# Shaping an antibody against a DUF2442 protein

The target was a DUF2442 domain-containing protein from Alphaproteobacteria, or possibly one domain of it: MFESVIKAKHIDGYKIWLTFDDGSAGEIDLTRSLKNRGGVFRPLRNMEYFKKFKIENDTLSWNNGADLAPEFLYEMLKKETKNKTNLTKHA

The starting binder was an antibody Fv, with a heavy and a light chain: VH: QVQLVQSGGGLVQPGGSLRVSCAASGFNSRKSWMDWVRQAPGKGFEWVGRSRKESDGFTTEYAASVRGRFTISRHTSEDLLYLELNTVKTEDTAVYFCARLHIIYRSNGPPQVYLAIWGQGTMVTVSS VL: DIQMTQSPSSVSASVGDRVIITCRASQGINNYLAWYQQKPGRAPRLLIYDASTLESGVPSRFSGRGSGTEFTLTINSLQPEDFATYYCQQARSSPLTFGGGTKVEIK

Folding the sequences together gives this model.
Amino acid sequence: MFESVIKAKHIDGYKIWLTFDDGSAGEIDLTRSLKNRGGVFRPLRNMEYFKKFKIENDTLSWNNGADLAPEFLYEMLKKETKNKTNLTKHA
Amino acid sequence: QVQLVQSGGGLVQPGGSLRVSCAASGFNSRKSWMDWVRQAPGKGFEWVGRSRKESDGFTTEYAASVRGRFTISRHTSEDLLYLELNTVKTEDTAVYFCARLHIIYRSNGPPQVYLAIWGQGTMVTVSS
Amino acid sequence: DIQMTQSPSSVSASVGDRVIITCRASQGINNYLAWYQQKPGRAPRLLIYDASTLESGVPSRFSGRGSGTEFTLTINSLQPEDFATYYCQQARSSPLTFGGGTKVEIK
């Protein structure tokens, strides 16, 4: 059972604001992720092409068939150190 | 068409018990953090408690004013959120709202929470 | 607990007026503040979060500003559907706390 991406908005560089179907949202930075990926991901190093992302099959996708797993994006959003502050606190 | 529809409520005597329910449609509520807040007649809002999502083990938190008396629970197969009010007092008289949360994750600290979608409210009256 | 104070408690206004509502926090809350609109007998509606970000579907005549301890909600040209009570809410720390409300009524 994976959280689904429902909205994505380009911020700057390789940073995207994501919204998930569980109400979670925030900024992710794909710079490091794209450096380590080849094949269909290589064109994403071009900023003009990168910015043409879309939501398809509940995640970030590009027209050349590249996509990123929703659970990968969700874990990136939550980054362990930023979520270690006591979630039992009431907001 | 994301919405929350509430049911239950009504009149209860001091010391009694009562359950209010909140049904989600258009989203998977077991994947969402959910809050209860209340509004006494003619007053502002008071946060009551929180149920975290399924992957967090449905852990709960409560305001000091209700801790030990109220219980938040889930019926996961039916996408229902419950608030059980026990040992009620006259000061518990209020409209009770369930809400789905916006959770904003930050690179530099804990997430912030806002009440994105509210149910229509359920009146609970505690009176002799 | 962080205490939230709203002013004024009520305002009488006409359609087309500019309305400004103020919310003050008892301690610094960065920009972690929301504004809600509630009509009588209805559920509240989230208007603004993070002090100035409009929720989807909220008209641009609503705007928010502020940081730290002082925040404002502005309705630039009041419309008939804007007569309601408005509440602020801090999201800096637990428990969530709300302002006492500002009722915007027809003059």

The site we will follow took in the target's strand residues W17 and G23 through E27, its loop residues F2, E3, S4, D21 and D22, and a helical surface made of Y74, L77, K78, E80, T81, K84 and T85.

Every structure and every verdict on binding here was computed, not measured. Positions are numbered sequentially along each chain, not by an antibody scheme. Each design was built on the current lead, the best so far, and compared with it. At first that was the starting antibody, which could not be placed on the target with confidence.

## 1. Heavy 103 and 104, light 94

The first design swapped heavy I to F at position 103, heavy I to L at position 104 and light S to K at position 94. It scored below the current lead. CDR-H3 stayed hydrophobic at these positions while CDR-L3 gained a charge, but neither antibody had a dependable placement, so contacts could not explain the loss.

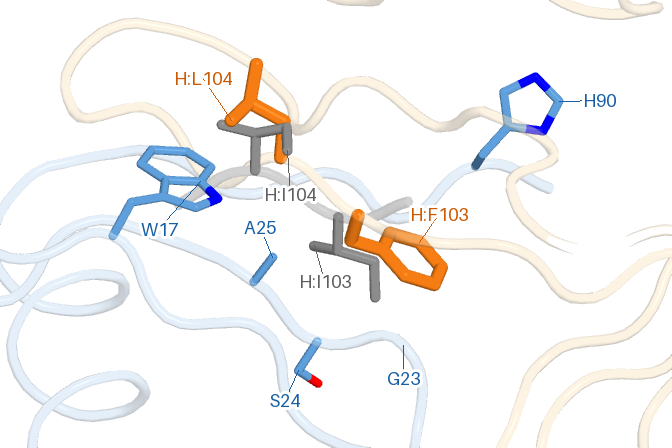
Heavy I to F at position 103 and I to L at position 104, with old side chains gray, new ones orange, and target W17, G23, S24, A25 and H90 blue. Dashes in these pictures mark polar contacts in a single prediction; a bond that most other predictions lack is treated as absent in the text.

## 2. Heavy 32 and 55, light 96

Next came heavy S to D at position 32, heavy S to T at position 55 and light L to F at position 96. Together they were expected to reduce affinity. They added an acid to CDR-H1 and bulk to CDR-H2 and CDR-L3, and the binding mode remained uncertain.

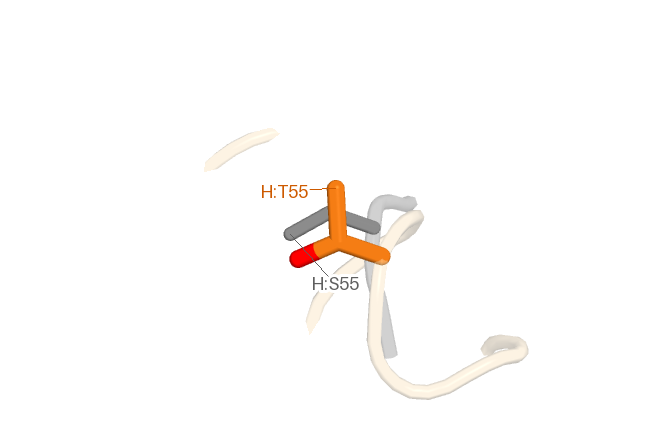
Heavy S to T at position 55, with the old binder laid onto the new pose and no target residue close enough to draw.

## 3. Heavy 31 and 32, light 94

This design combined heavy K to H at position 31, heavy S to Y at position 32 and light S to L at position 94, and it scored below the lead. CDR-H1 gained rings and lost a positive charge. Without a trustworthy complex, the cause stayed open.

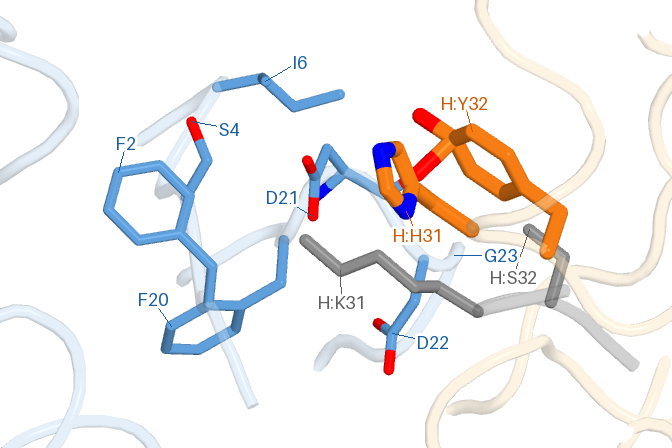
Heavy K to H at position 31 and S to Y at position 32, near target F2, S4, D21 and D22.

## 4. Heavy 54, 105 and 110

In the heavy chain, swapping E to F at position 54, Y to S at position 105 and P to D at position 110 was expected to reduce affinity. CDR-H2 became more hydrophobic and CDR-H3 more polar, with no reliable contacts to show which mattered.

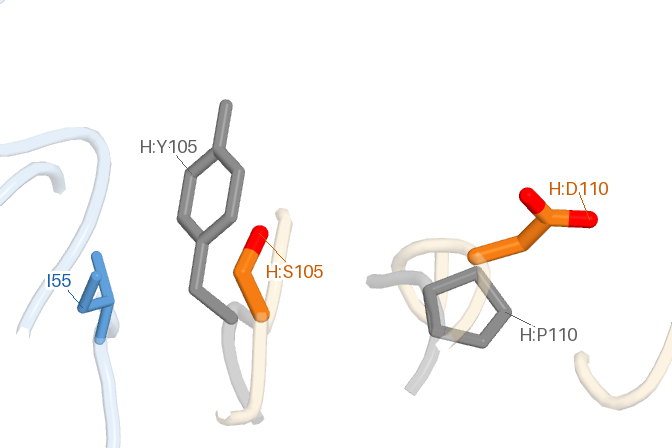
Heavy Y to S at position 105 and P to D at position 110, with target I55 and the old binder laid onto the new pose.

## 5. Heavy 106 and 109, light 56

Here the swaps were heavy R to A at position 106, heavy G to P at position 109 and, in CDR-L2, light S to Y at position 56. The design scored below the lead. Proline may have restricted CDR-H3, but the placement was too uncertain to check that idea.

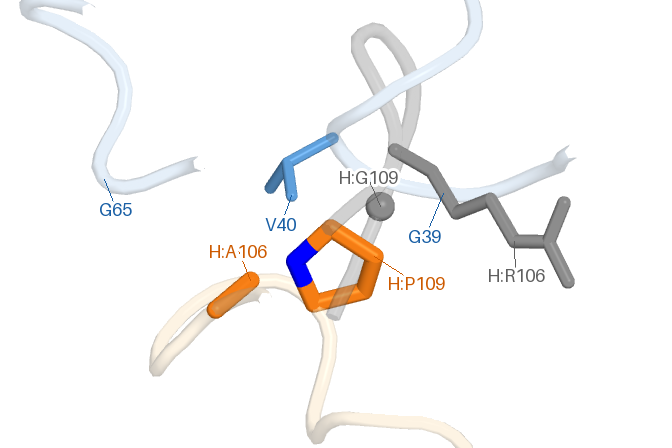
Heavy R to A at position 106 and G to P at position 109, with target G39, V40 and G65 and the old binder laid onto the new pose.

## 6. Heavy 105

Heavy Y to S at position 105 returned on its own and scored below the lead. There were still no credible contacts, but this isolated swap suggested that a large side chain contributed something to CDR-H3 that serine could not.

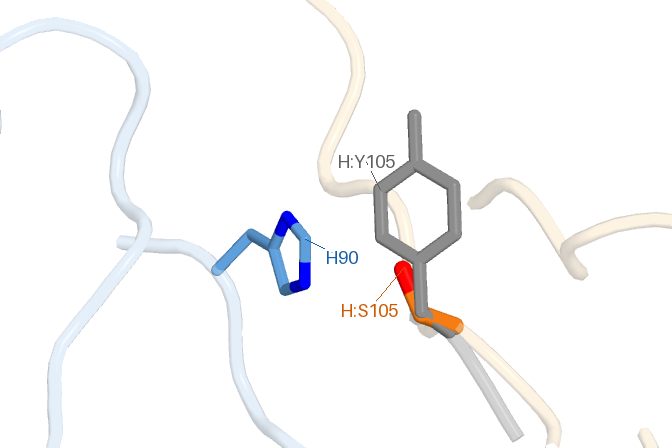
Heavy Y to S at position 105, with target H90 and the old binder laid onto the new pose.

## 7. Heavy 100 and 109, light 95

Heavy R to Y at position 100, heavy G to I at position 109 and light P to R at position 95 were jointly expected to reduce affinity. CDR-H3 lost a positive charge and CDR-L3 gained one, yet no convincing complex emerged to interpret. The starting antibody remained the lead.

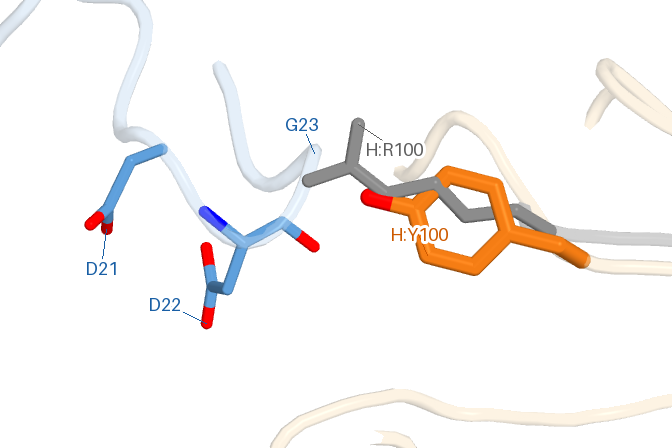
Heavy R to Y at position 100, beside target D21, D22 and G23.

## 8. Heavy 53

The next swap was heavy K to R at position 53, in CDR-H2. This design scored above the starting antibody and became the current lead.

For the first time, the antibody could be placed with confidence. Heavy R53 formed a salt bridge with target D22 and a hydrogen bond to target Y74, although it also lay near the like charge of target K78. Why would one basic residue do better than another? Arginine reaches farther than lysine, and its flat guanidinium group donates hydrogen bonds in several directions. That plausibly let it engage the target's loop and helix together.

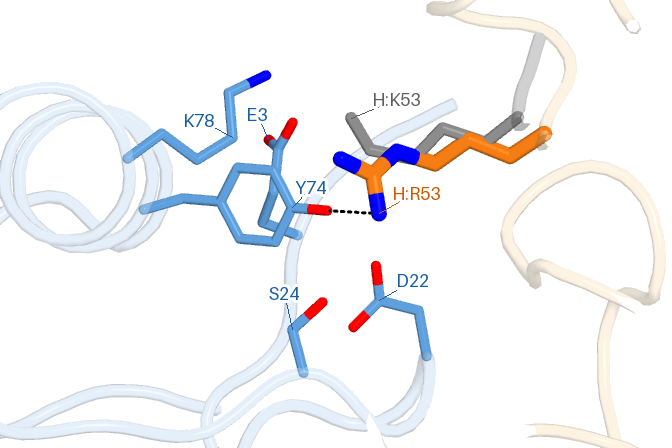
Heavy K to R at position 53, among target E3, D22, S24, Y74 and K78.

## 9. Heavy 31

With heavy R53 carried forward, heavy K to H at position 31 was expected to reduce affinity. The lysine had rested against target M1 and D22, hydrogen-bonded to the backbone of F2 and formed a salt bridge with D21. With histidine, the placement became uncertain again. Being shorter and mostly neutral, it probably could not maintain that charge pairing.

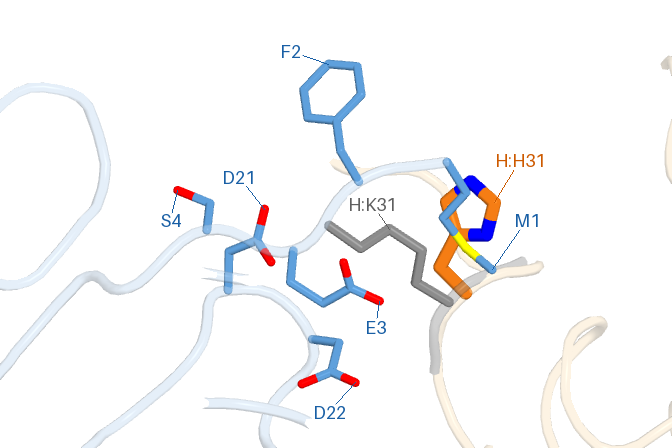
Heavy K to H at position 31, laid onto the earlier pose near target M1, F2, D21 and D22.

## 10. Heavy 100

A design with heavy R to P at position 100 scored far below the lead. At the base of CDR-H3, arginine had hydrogen-bonded to the backbone of target D21 and leaned on D22. The variant had no reliable binding mode. Proline cannot donate that bond, and it may also have distorted the loop.

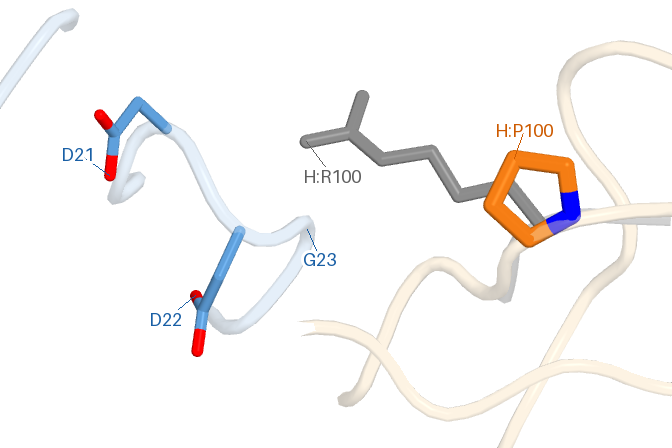
Heavy R to P at position 100, laid onto the earlier pose beside target D21, D22 and G23.

## 11. Heavy 101

One residue along, heavy L to F at position 101 was expected to reduce affinity sharply. Leucine had only grazed target D22 and G23, so its contacts did little to explain why the complex became uncertain. Perhaps the larger ring disturbed the antibody's own packing.

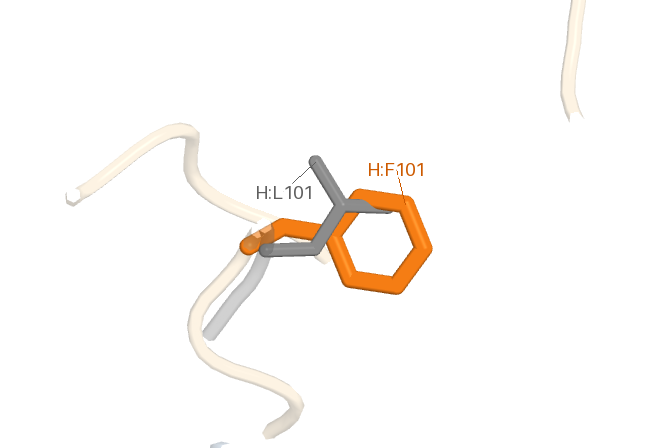
Heavy L to F at position 101, with no target residue close enough to draw.

## 12. Heavy 54 and 105, light 50

This design joined heavy E to P at position 54, heavy Y to V at position 105 and light D to E at position 50. It scored far below the lead and could not be positioned reliably.

Neither heavy E54 nor light D50 had made a lasting target contact. Heavy Y105, however, had nestled against target S24, L77 and K78 while pairing its backbone with A25. Losing that ring was a reasonable suspect, though the other swaps could also have contributed.

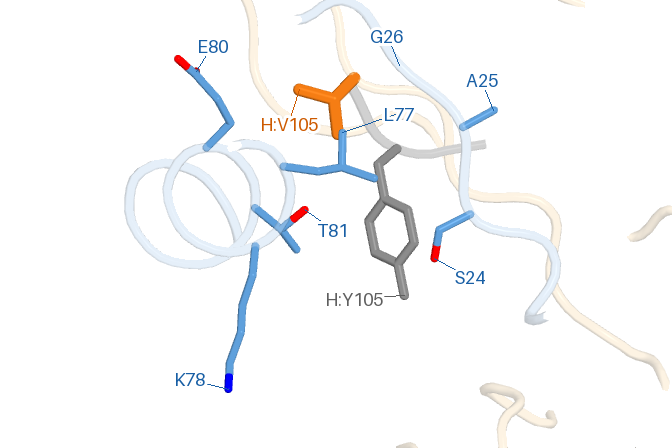
Heavy Y to V at position 105, near target S24, A25, L77, K78 and T81.

## 13. Heavy 108

Heavy N to R at position 108, in CDR-H3, scored about level with the lead and was not kept. Asparagine had just brushed target K84. Arginine lay more fully against it but brought positive charges together, so added packing and repulsion may have cancelled.

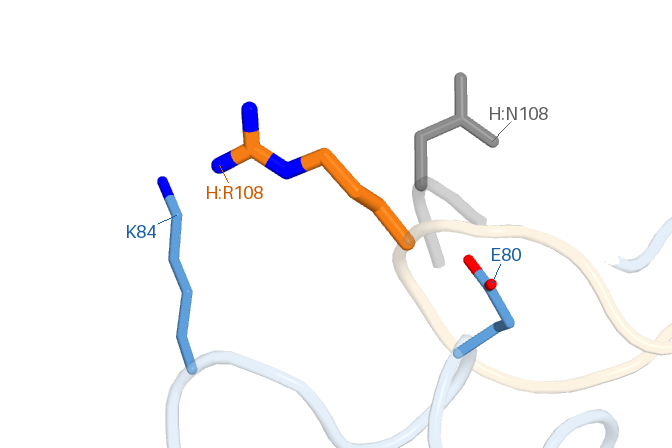
Heavy N to R at position 108, beside target E80 and K84.

## 14. Heavy 53

Swapping heavy R to L at position 53 was expected to reduce affinity greatly. Leucine could supply neither the salt bridge to target D22 nor the hydrogen bond to Y74, and confidence in the placement disappeared. Taken with the original lysine, this suggested that the position needed both arginine's charge and its geometry.

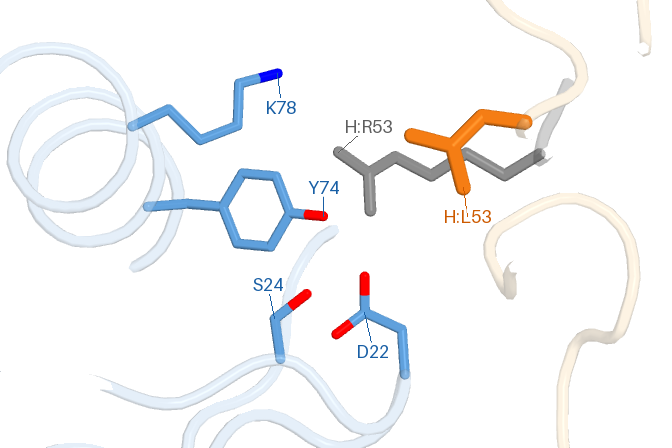
Heavy R to L at position 53, laid onto the earlier pose among target D22, S24, Y74 and K78.

## 15. Heavy 107

Heavy S to Q at position 107 was expected to enhance affinity, and this design became the current lead. Serine had made glancing contact with target E80 and K84, whereas glutamine skimmed E27, I28 and E80. These light contacts hardly explained the gain. The antibody also shifted on the target, so the benefit may have come from the overall fit.

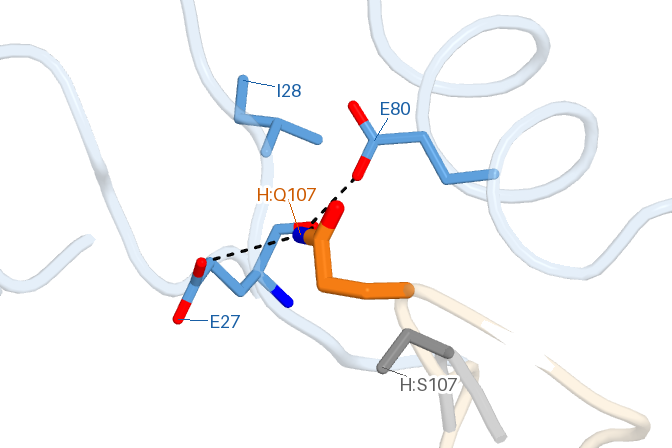
Heavy S to Q at position 107, near target E27, I28 and E80.

## 16. Heavy 31

On the lead now carrying heavy R53 and Q107, heavy K to L at position 31 scored far below its parent. Lysine had lain against target F2, hydrogen-bonded to its backbone and paired with the charge of D21. Leucine left no dependable complex. As with histidine, the likely problem was the loss of a long, positively charged donor.

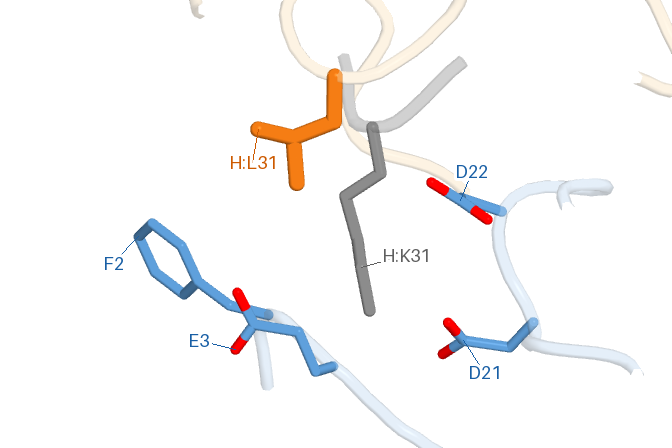
Heavy K to L at position 31, beside target F2, E3, D21 and D22.

## 17. Heavy 33, 102 and 105

The heavy chain then received W to R at position 33, H to F at position 102 and Y to F at position 105. The design scored far above the lead and replaced it.

In CDR-H1, heavy W33 had made no consistent target contact, but R33 formed a salt bridge with target D22 and a hydrogen bond to S24. Heavy F102 exchanged histidine's hydrogen bond to the target G23 backbone for packing against A25. Heavy F105 kept tyrosine's contacts with target S24, L77 and K78 and its backbone pairing with A25, and it also reached T81.

Better charge matching and nonpolar packing were both plausible reasons. Because the swaps arrived together and the antibody moved again, none could take the credit alone.

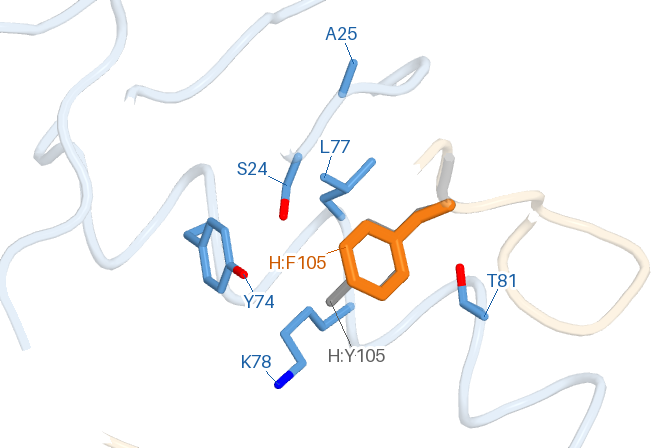
Heavy Y to F at position 105, among target S24, A25, Y74, L77, K78 and T81.

## 18. Heavy 55, 101 and 105

Heavy-chain swaps of S to G at position 55, L to I at position 101 and F to L at position 105 were expected to reduce affinity, and they were dropped.

Heavy G55 lost serine's faint contact with target E3, while heavy I101 grazed target G23 as leucine had. Heavy L105 retained the backbone bond to target A25 and the packing against L77, but lost S24, K78 and T81. That smaller footprint was a likely contributor, though it was not tested alone.

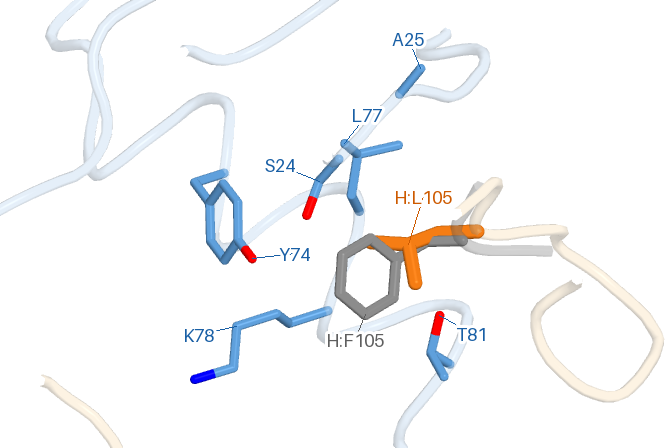
Heavy F to L at position 105, among target S24, A25, Y74, L77, K78 and T81.

## What this target wanted

The best design overall was design 17, which scored far above the start: VH: QVQLVQSGGGLVQPGGSLRVSCAASGFNSRKSRMDWVRQAPGKGFEWVGRSRRESDGFTTEYAASVRGRFTISRHTSEDLLYLELNTVKTEDTAVYFCARLFIIFRQNGPPQVYLAIWGQGTMVTVSS VL: DIQMTQSPSSVSASVGDRVIITCRASQGINNYLAWYQQKPGRAPRLLIYDASTLESGVPSRFSGRGSGTEFTLTINSLQPEDFATYYCQQARSSPLTFGGGTKVEIK

All its retained swaps were in the heavy chain: W to R at position 33, K to R at position 53, H to F at position 102, Y to F at position 105 and S to Q at position 107. Its interface was predicted with moderate confidence.

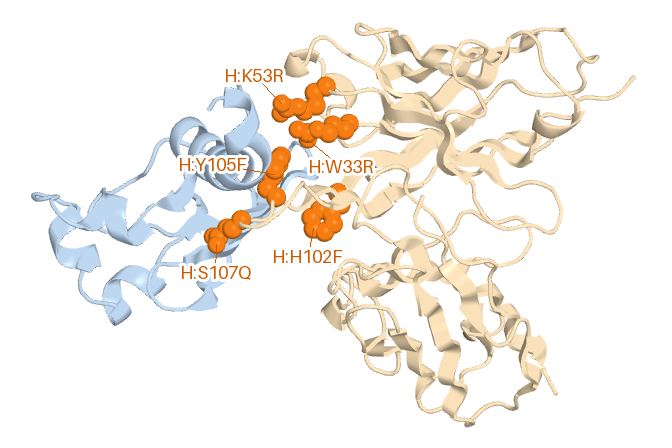
The whole final complex, with the target pale blue, the binder pale orange and the side chains that differ from the start as orange spheres.

First, the predictions favored long, basic side chains around the target's acidic loops. Heavy K31 paired with target D21, heavy R33 with D22, and heavy R53 with E3 and D22 while also hydrogen-bonding to Y74. Heavy R100 held the backbone of target D21. Single swaps gave the clearest support to heavy K31, R53 and R100.

Second, they favored a hydrophobic stretch of CDR-H3 along the target's strand. Heavy I103 paired its backbone with target G23 and A25, heavy F102 covered A25, and heavy I104 met W17. Heavy position 105 appeared to prefer an aromatic ring spanning strand and helix, although phenylalanine was never compared with tyrosine in isolation. Farther along, the backbone of heavy R106 bonded to target T81, while heavy Q107 and P110 rested against target E80 and T85, respectively.

Finally, the predictions argued against removing the charge at heavy 31, replacing arginine with lysine or leucine at heavy 53, putting proline at heavy 100, or shrinking heavy 105. They also disfavored phenylalanine at heavy 101, a reminder that a position with little target contact may still leave little room for change.